The starting design was an 80-residue minibinder that laid its first and third helices against a largely helical surface of a bacterial ArsR family transcriptional regulator.

Target sequence: MKLLFHPKRNEIELSSVLQALSDPIRLNIVAEIQLNGEKPCSYFEVPIAKSTMSHHLRTLREAGVVFVRRQGTQRFISIRTKDLEDKFPGLLHSILNAFEVSSKK

Starting design: SDEEEEEAFREAFDVLLKIAQRQGEPNEEVKEIFMQAYEDGDGDGDALFIYIFREFAEFFEEQERRKKKKKKKKKKKKKK

From binder helix 1, Ala8, Ala12, Val15, Leu16 and Ile19 followed the target surface from Val101 past Leu91 to Leu14. From helix 3, Phe49, Phe53 and Phe60 covered a hydrophobic strip formed by the target's Phe99, Ile95, Leu18 and Leu14, while Asp46, Arg54 and Glu64 supplied hydrogen bonds. All structures and outcomes described here are model predictions, untested by experiment. Each mutant was built from and compared with the best design so far, called the reference.

The first mutant combined V15Y and R22W and was far less likely to bind, by the model. Binder Val15 had rested on target Gly90, Leu91 and Ser94, whereas Arg22 only grazed target Pro89. Tyrosine may have been too bulky for the close approach to glycine, but no reliable complex emerged to show which replacement was responsible.

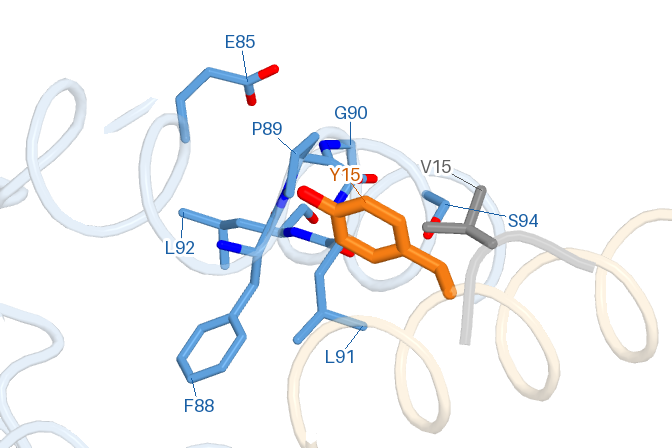
V15Y overlaid on the reference pose near target Gly90, Leu91 and Ser94, with the old side chain gray, the new one orange and target residues blue. In every panel, a dashed line is a polar contact in that particular model; the discussion ignores those that don't recur across predictions.

Q23F with D46A was predicted to weaken binding. Binder position 23 remained marginal as either residue. Asp46, however, had lain against target Phe99 and hydrogen-bonded to Ser102 and Ser103. Alanine cannot make those side-chain bonds and scarcely reached the surface, making it the likelier cause.

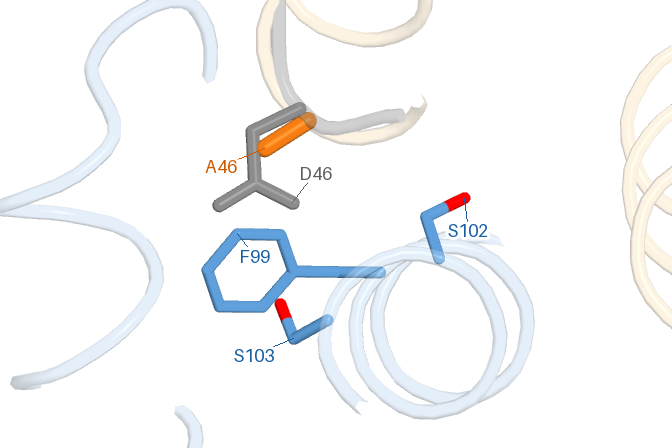
D46A beside target Phe99, Ser102 and Ser103.

Pairing A8L with F53Y brought a large predicted loss, and the model could not place the binder with confidence. Ala8 had fitted against target Ala98 and Val101, and Phe53 against target Leu18 and Ile95. Leucine might have crowded the first site, or the tyrosine hydroxyl might have been buried without a partner in the second.

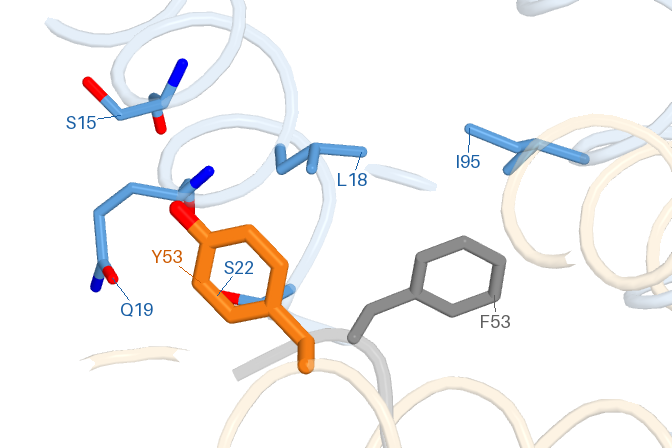
F53Y overlaid on the reference pose near target Leu18, Ser22 and Ile95.

The mutant carrying I50V and F60L was expected to be a much weaker binder. Ile50 had spanned target Ser22, Asp23 and Pro24, but valine only brushed Ser22. Leu60 kept no consistent hold on target Leu14, Ser15 or Leu18, which the ring had covered. Both replacements preserved hydrophobic character while apparently giving up necessary reach.

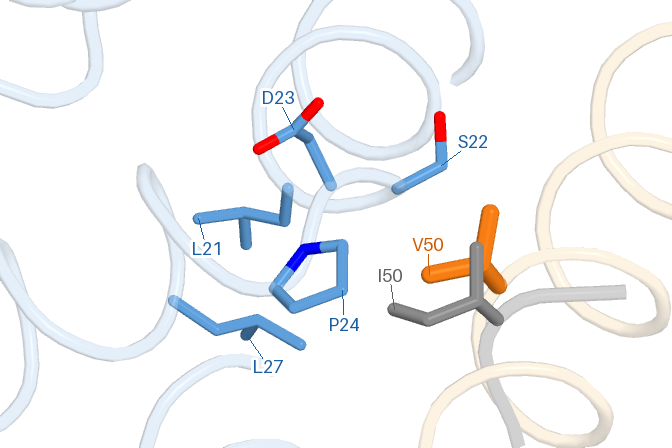
I50V near target Ser22, Asp23 and Pro24.

F49V with R54F came out far behind in the prediction and yielded no dependable binding arrangement. Binder Phe49 had bridged target Leu27, Ile95, Ala98 and Phe99, a broad pocket that valine would probably underfill. Phenylalanine at position 54 also could not reproduce arginine's hydrogen bond to the backbone of target Ser22. Either change could have contributed.

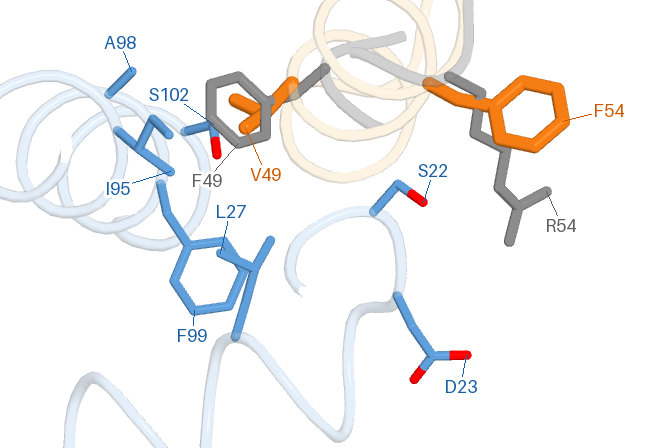
F49V and R54F with target Ser22, Leu27, Ile95, Ala98 and Phe99.

I19M and E64Q together were predicted to weaken binding greatly, leaving the binder's position uncertain. Ile19 had nestled among target Leu14, Phe88 and Leu91. Glu64, although close to the like-charged target Glu13, had hydrogen-bonded to Ser15 and the backbone of Leu14 and Ser15. Glutamine removed the repulsion but is a poorer acceptor than a carboxylate, and flexible methionine may have fitted less snugly than isoleucine.

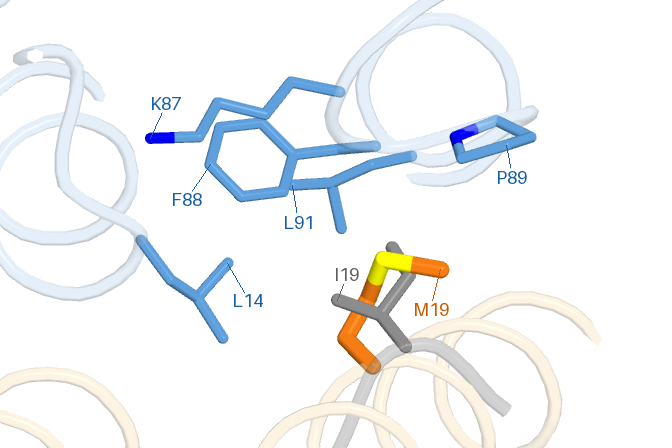
I19M overlaid on the reference pose near target Leu14, Phe88 and Leu91.

The combination of I50H and E64H was less likely to bind, by the model. Neither histidine engaged the target consistently. The packing around target Pro24 and the hydrogen bonds at Leu14 and Ser15 disappeared, and binder Arg54 also let go of target Ser22. The loosening thus extended along helix 3.

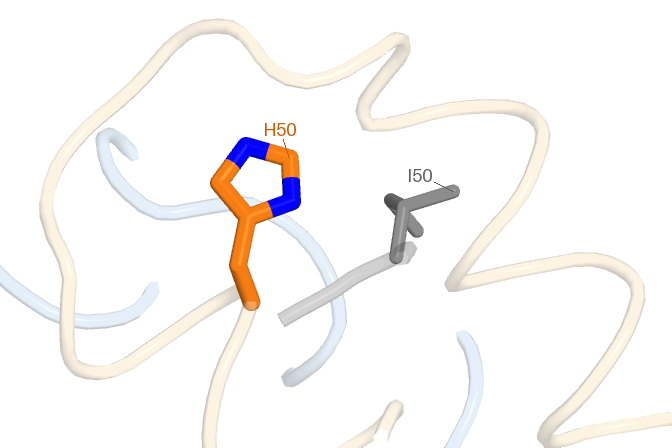
I50H with the old binder overlaid on the new pose, where no target residue lies close enough to be drawn.

G45Y alone left predicted binding essentially unchanged. Binder Gly45 had only skimmed target Ser102, and tyrosine found no lasting contact. This peripheral position evidently had room for a large ring, and the reference was retained.

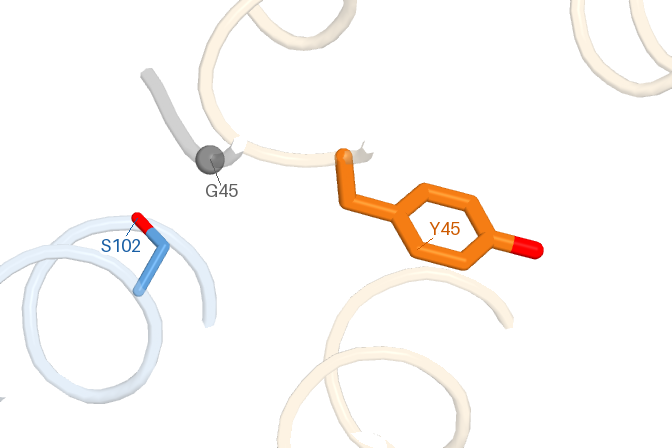
G45Y near target Ser102.

The single replacement F60R produced a large predicted loss, with no convincing complex. It exchanged the ring covering target Leu14, Ser15 and Leu18 for a flexible, charged side chain. Burying a charge against leucines is costly, and the result suggested that this patch needed a nonpolar partner.

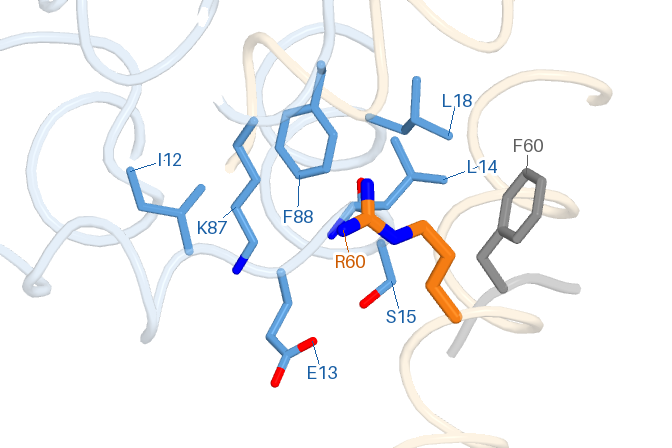
F60R overlaid on the reference pose near target Leu14, Ser15 and Leu18.

With A57K, the design was expected to be a weaker binder. Ala57 had sat against target Leu18 and Gln19. Lysine kept Gln19 but traded Leu18 for Ser15, while binder Leu16 and Ile19 lost contact with target Leu14. The long, charged side chain probably disturbed a close fit that a methyl group had allowed.

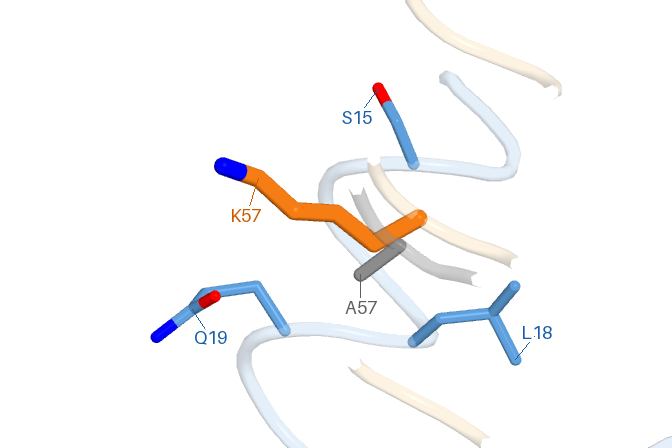
A57K beside target Ser15, Leu18 and Gln19.

F60I came out behind in the prediction. Isoleucine still touched target Leu14 but no longer reached Ser15 or Leu18. Taken with the leucine and arginine mutants, this suggested that hydrophobicity alone was insufficient at binder position 60 and that the breadth of the ring mattered.

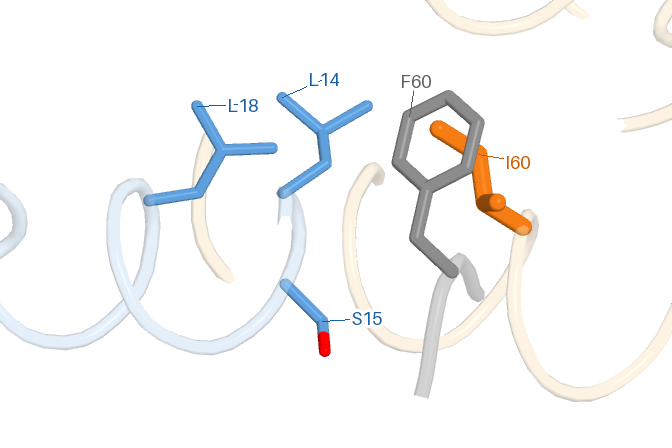
F60I near target Leu14, Ser15 and Leu18.

G45Y combined with F53L was predicted to strengthen binding, and this mutant became the reference. Tyr45 again had no stable target contact. Leu53 kept the ring's contact with target Ile95 and exchanged Leu18 for Ser22, while binder Leu16 shifted from target Leu14 onto Leu18 and Leu91. Because G45Y alone had made little difference, F53L was the probable source of the gain, although the two could have cooperated. A smaller side chain may have let the helices settle more comfortably against the target.

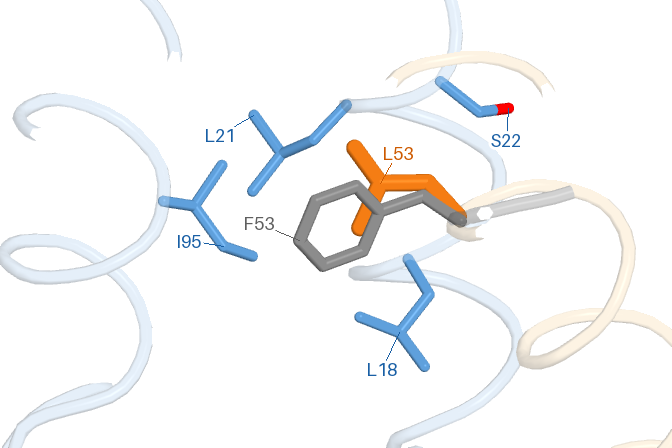
F53L among target Leu18, Leu21, Ser22 and Ile95.

Adding A8I and I19F to the new reference gave a predicted loss. Both larger residues extended their contacts, Ile8 to target Asn97 and Phe19 to target Pro89. Elsewhere on helix 1, however, Glu5, Val15 and Leu16 lost contact with target Ser102, Gly90 and Leu91, respectively. The added bulk may have propped the helix away from the surface.

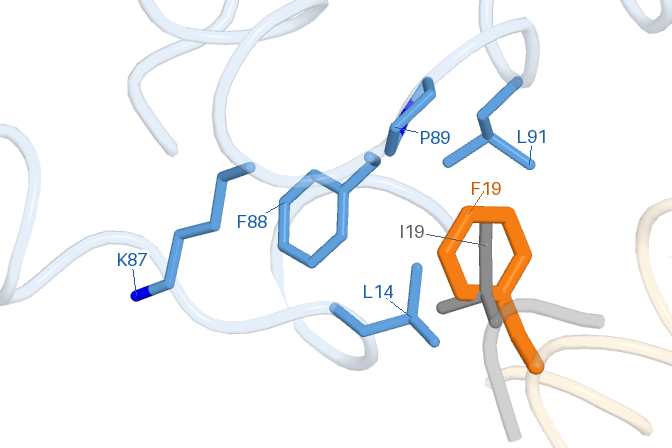
I19F among target Leu14, Phe88, Pro89 and Leu91.

The R54W and E64Y mutant was expected to bind more weakly. Trp54 hardly met target Ser22 and Tyr64 hardly met target Glu13, and the hydrogen bonds of both original residues were gone. Binder Lys68 also lost its salt bridge to target Glu13. A new hydrogen bond from binder Glu61 to target Ser15 apparently did not compensate.

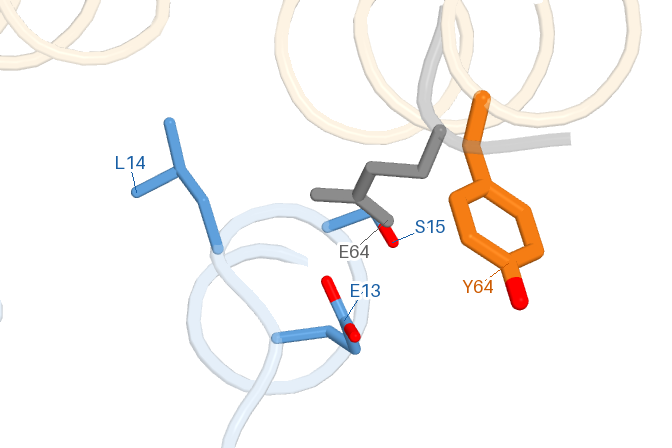
E64Y near target Glu13, Leu14 and Ser15.

A8M with R54N fell far behind in the prediction. Met8 reached target Asn97 as well as Ala98 and Val101, while the shorter Asn54 lost the backbone hydrogen bond and most of its contact with target Ser22. Crowding at one site and lost reach at the other were plausible, but the contacts did not fully explain so large a drop.

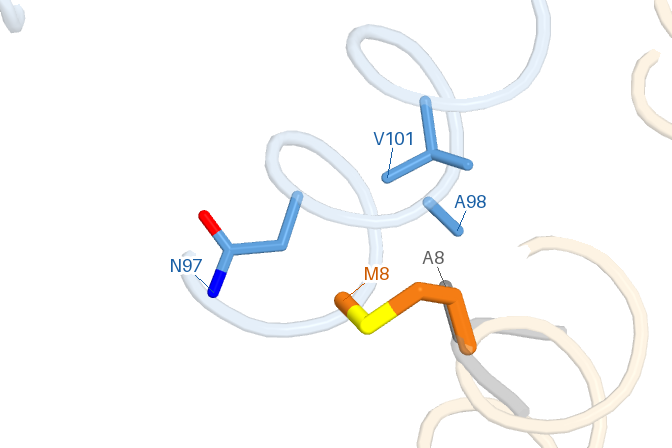
A8M beside target Asn97, Ala98 and Val101.

R22M made no appreciable difference to predicted binding and was not kept. In the current reference, binder Arg22 leaned on target Pro89, whereas methionine only grazed Pro89 and Lys87. Neither the charge nor the packing at this edge seemed essential.

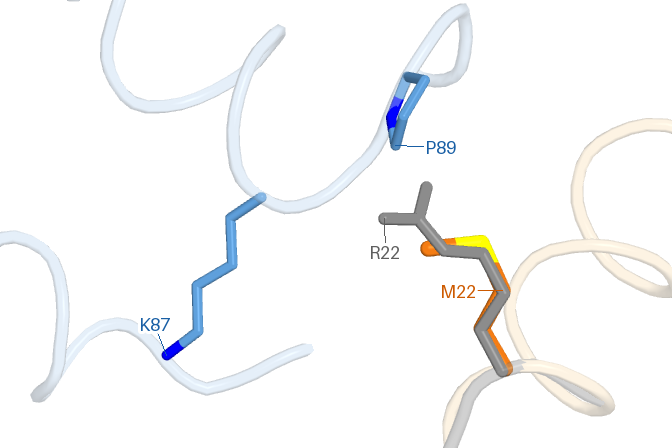
R22M near target Lys87 and Pro89.

I19V with R54K came out about level with the reference in the prediction and was also set aside. Val19 retained target Leu14 and Phe88 but lost Leu91, and binder Gln23 moved onto target Leu14. Lys54 still lay against target Ser22, without the backbone hydrogen bond. That bond therefore appeared dispensable here, provided a long, positively charged side chain maintained the packing.

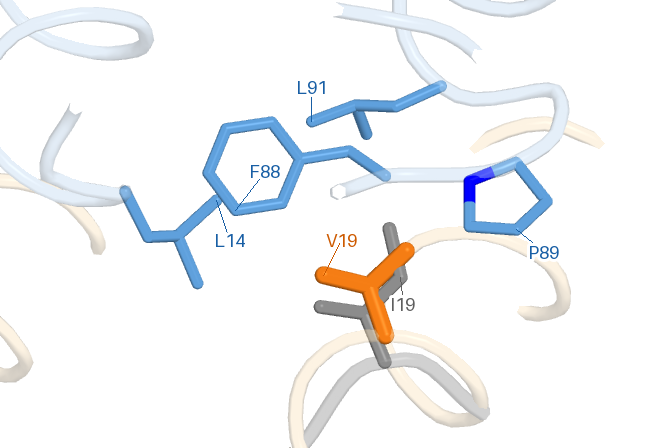
I19V near target Leu14, Phe88 and Leu91.

With E5W, the design was more likely to bind, by the model, and the replacement was carried forward. Binder Glu5 had touched target Val101 and Ser102 and formed a salt bridge with Lys105. Tryptophan kept only Ser102, but binder Tyr45 now rested on that serine too, and Ile50 gained contact with target Asp23. The two rings may have covered this edge better than an exposed ion pair did, although the contacts gave no clear explanation.

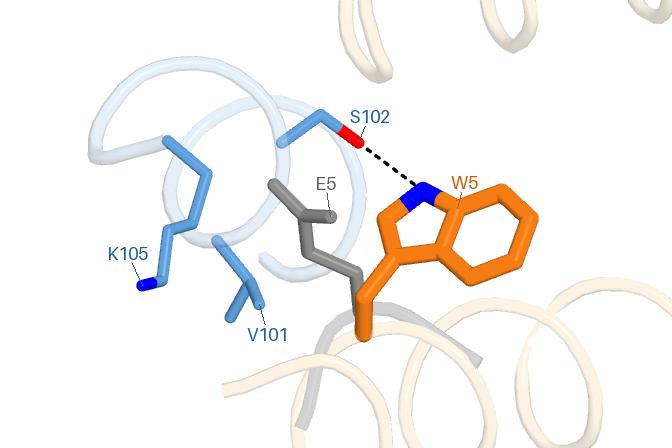
E5W near target Val101, Ser102 and Lys105.

The best design overall therefore carried E5W, G45Y and F53L. It was expected to be a much stronger binder than the starting design, and its interface was modelled with confidence.

Final design: SDEEWEEAFREAFDVLLKIAQRQGEPNEEVKEIFMQAYEDGDGDYDALFIYILREFAEFFEEQERRKKKKKKKKKKKKKK

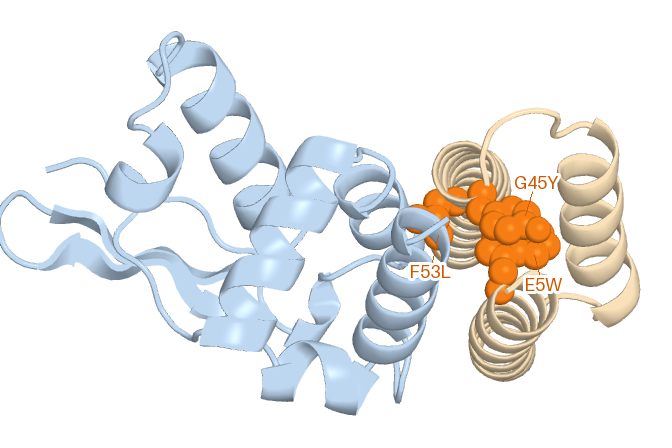
The final complex, with the target pale blue, the binder pale orange and the replaced side chains (E5W, G45Y and F53L) shown as orange spheres.

For this target, the predictions favored a hydrophobic center with side chains matched closely to the available space. On binder helix 3, that meant phenylalanine at position 60 over target Leu14 and Leu18, leucine at 53 against target Ser22 and Ile95, and alanine at 57 against target Leu18 and Gln19. Phe49 near target Phe99 and Ile50 near target Pro24 also appeared worth keeping, although they were only replaced alongside other residues. On helix 1, evidence from paired replacements favored a small residue at position 8, valine at 15, and isoleucine or valine at 19.

Around this center, the predictions favored Asp46 beside target Ser102, arginine or lysine at position 54 against target Ser22, and Glu64 as a hydrogen-bond acceptor at target Leu14 and Ser15, despite the nearby Glu13. Extra aromatic bulk suited the edge near target Ser102, where tryptophan at binder position 5 helped and tyrosine at 45 was tolerated. The changes to avoid were long, charged residues at binder positions 57 and 60, smaller residues at 49, 50 and 60, added bulk along the closely fitted middle of helix 1, and rings in place of the polar residues at 54 and 64.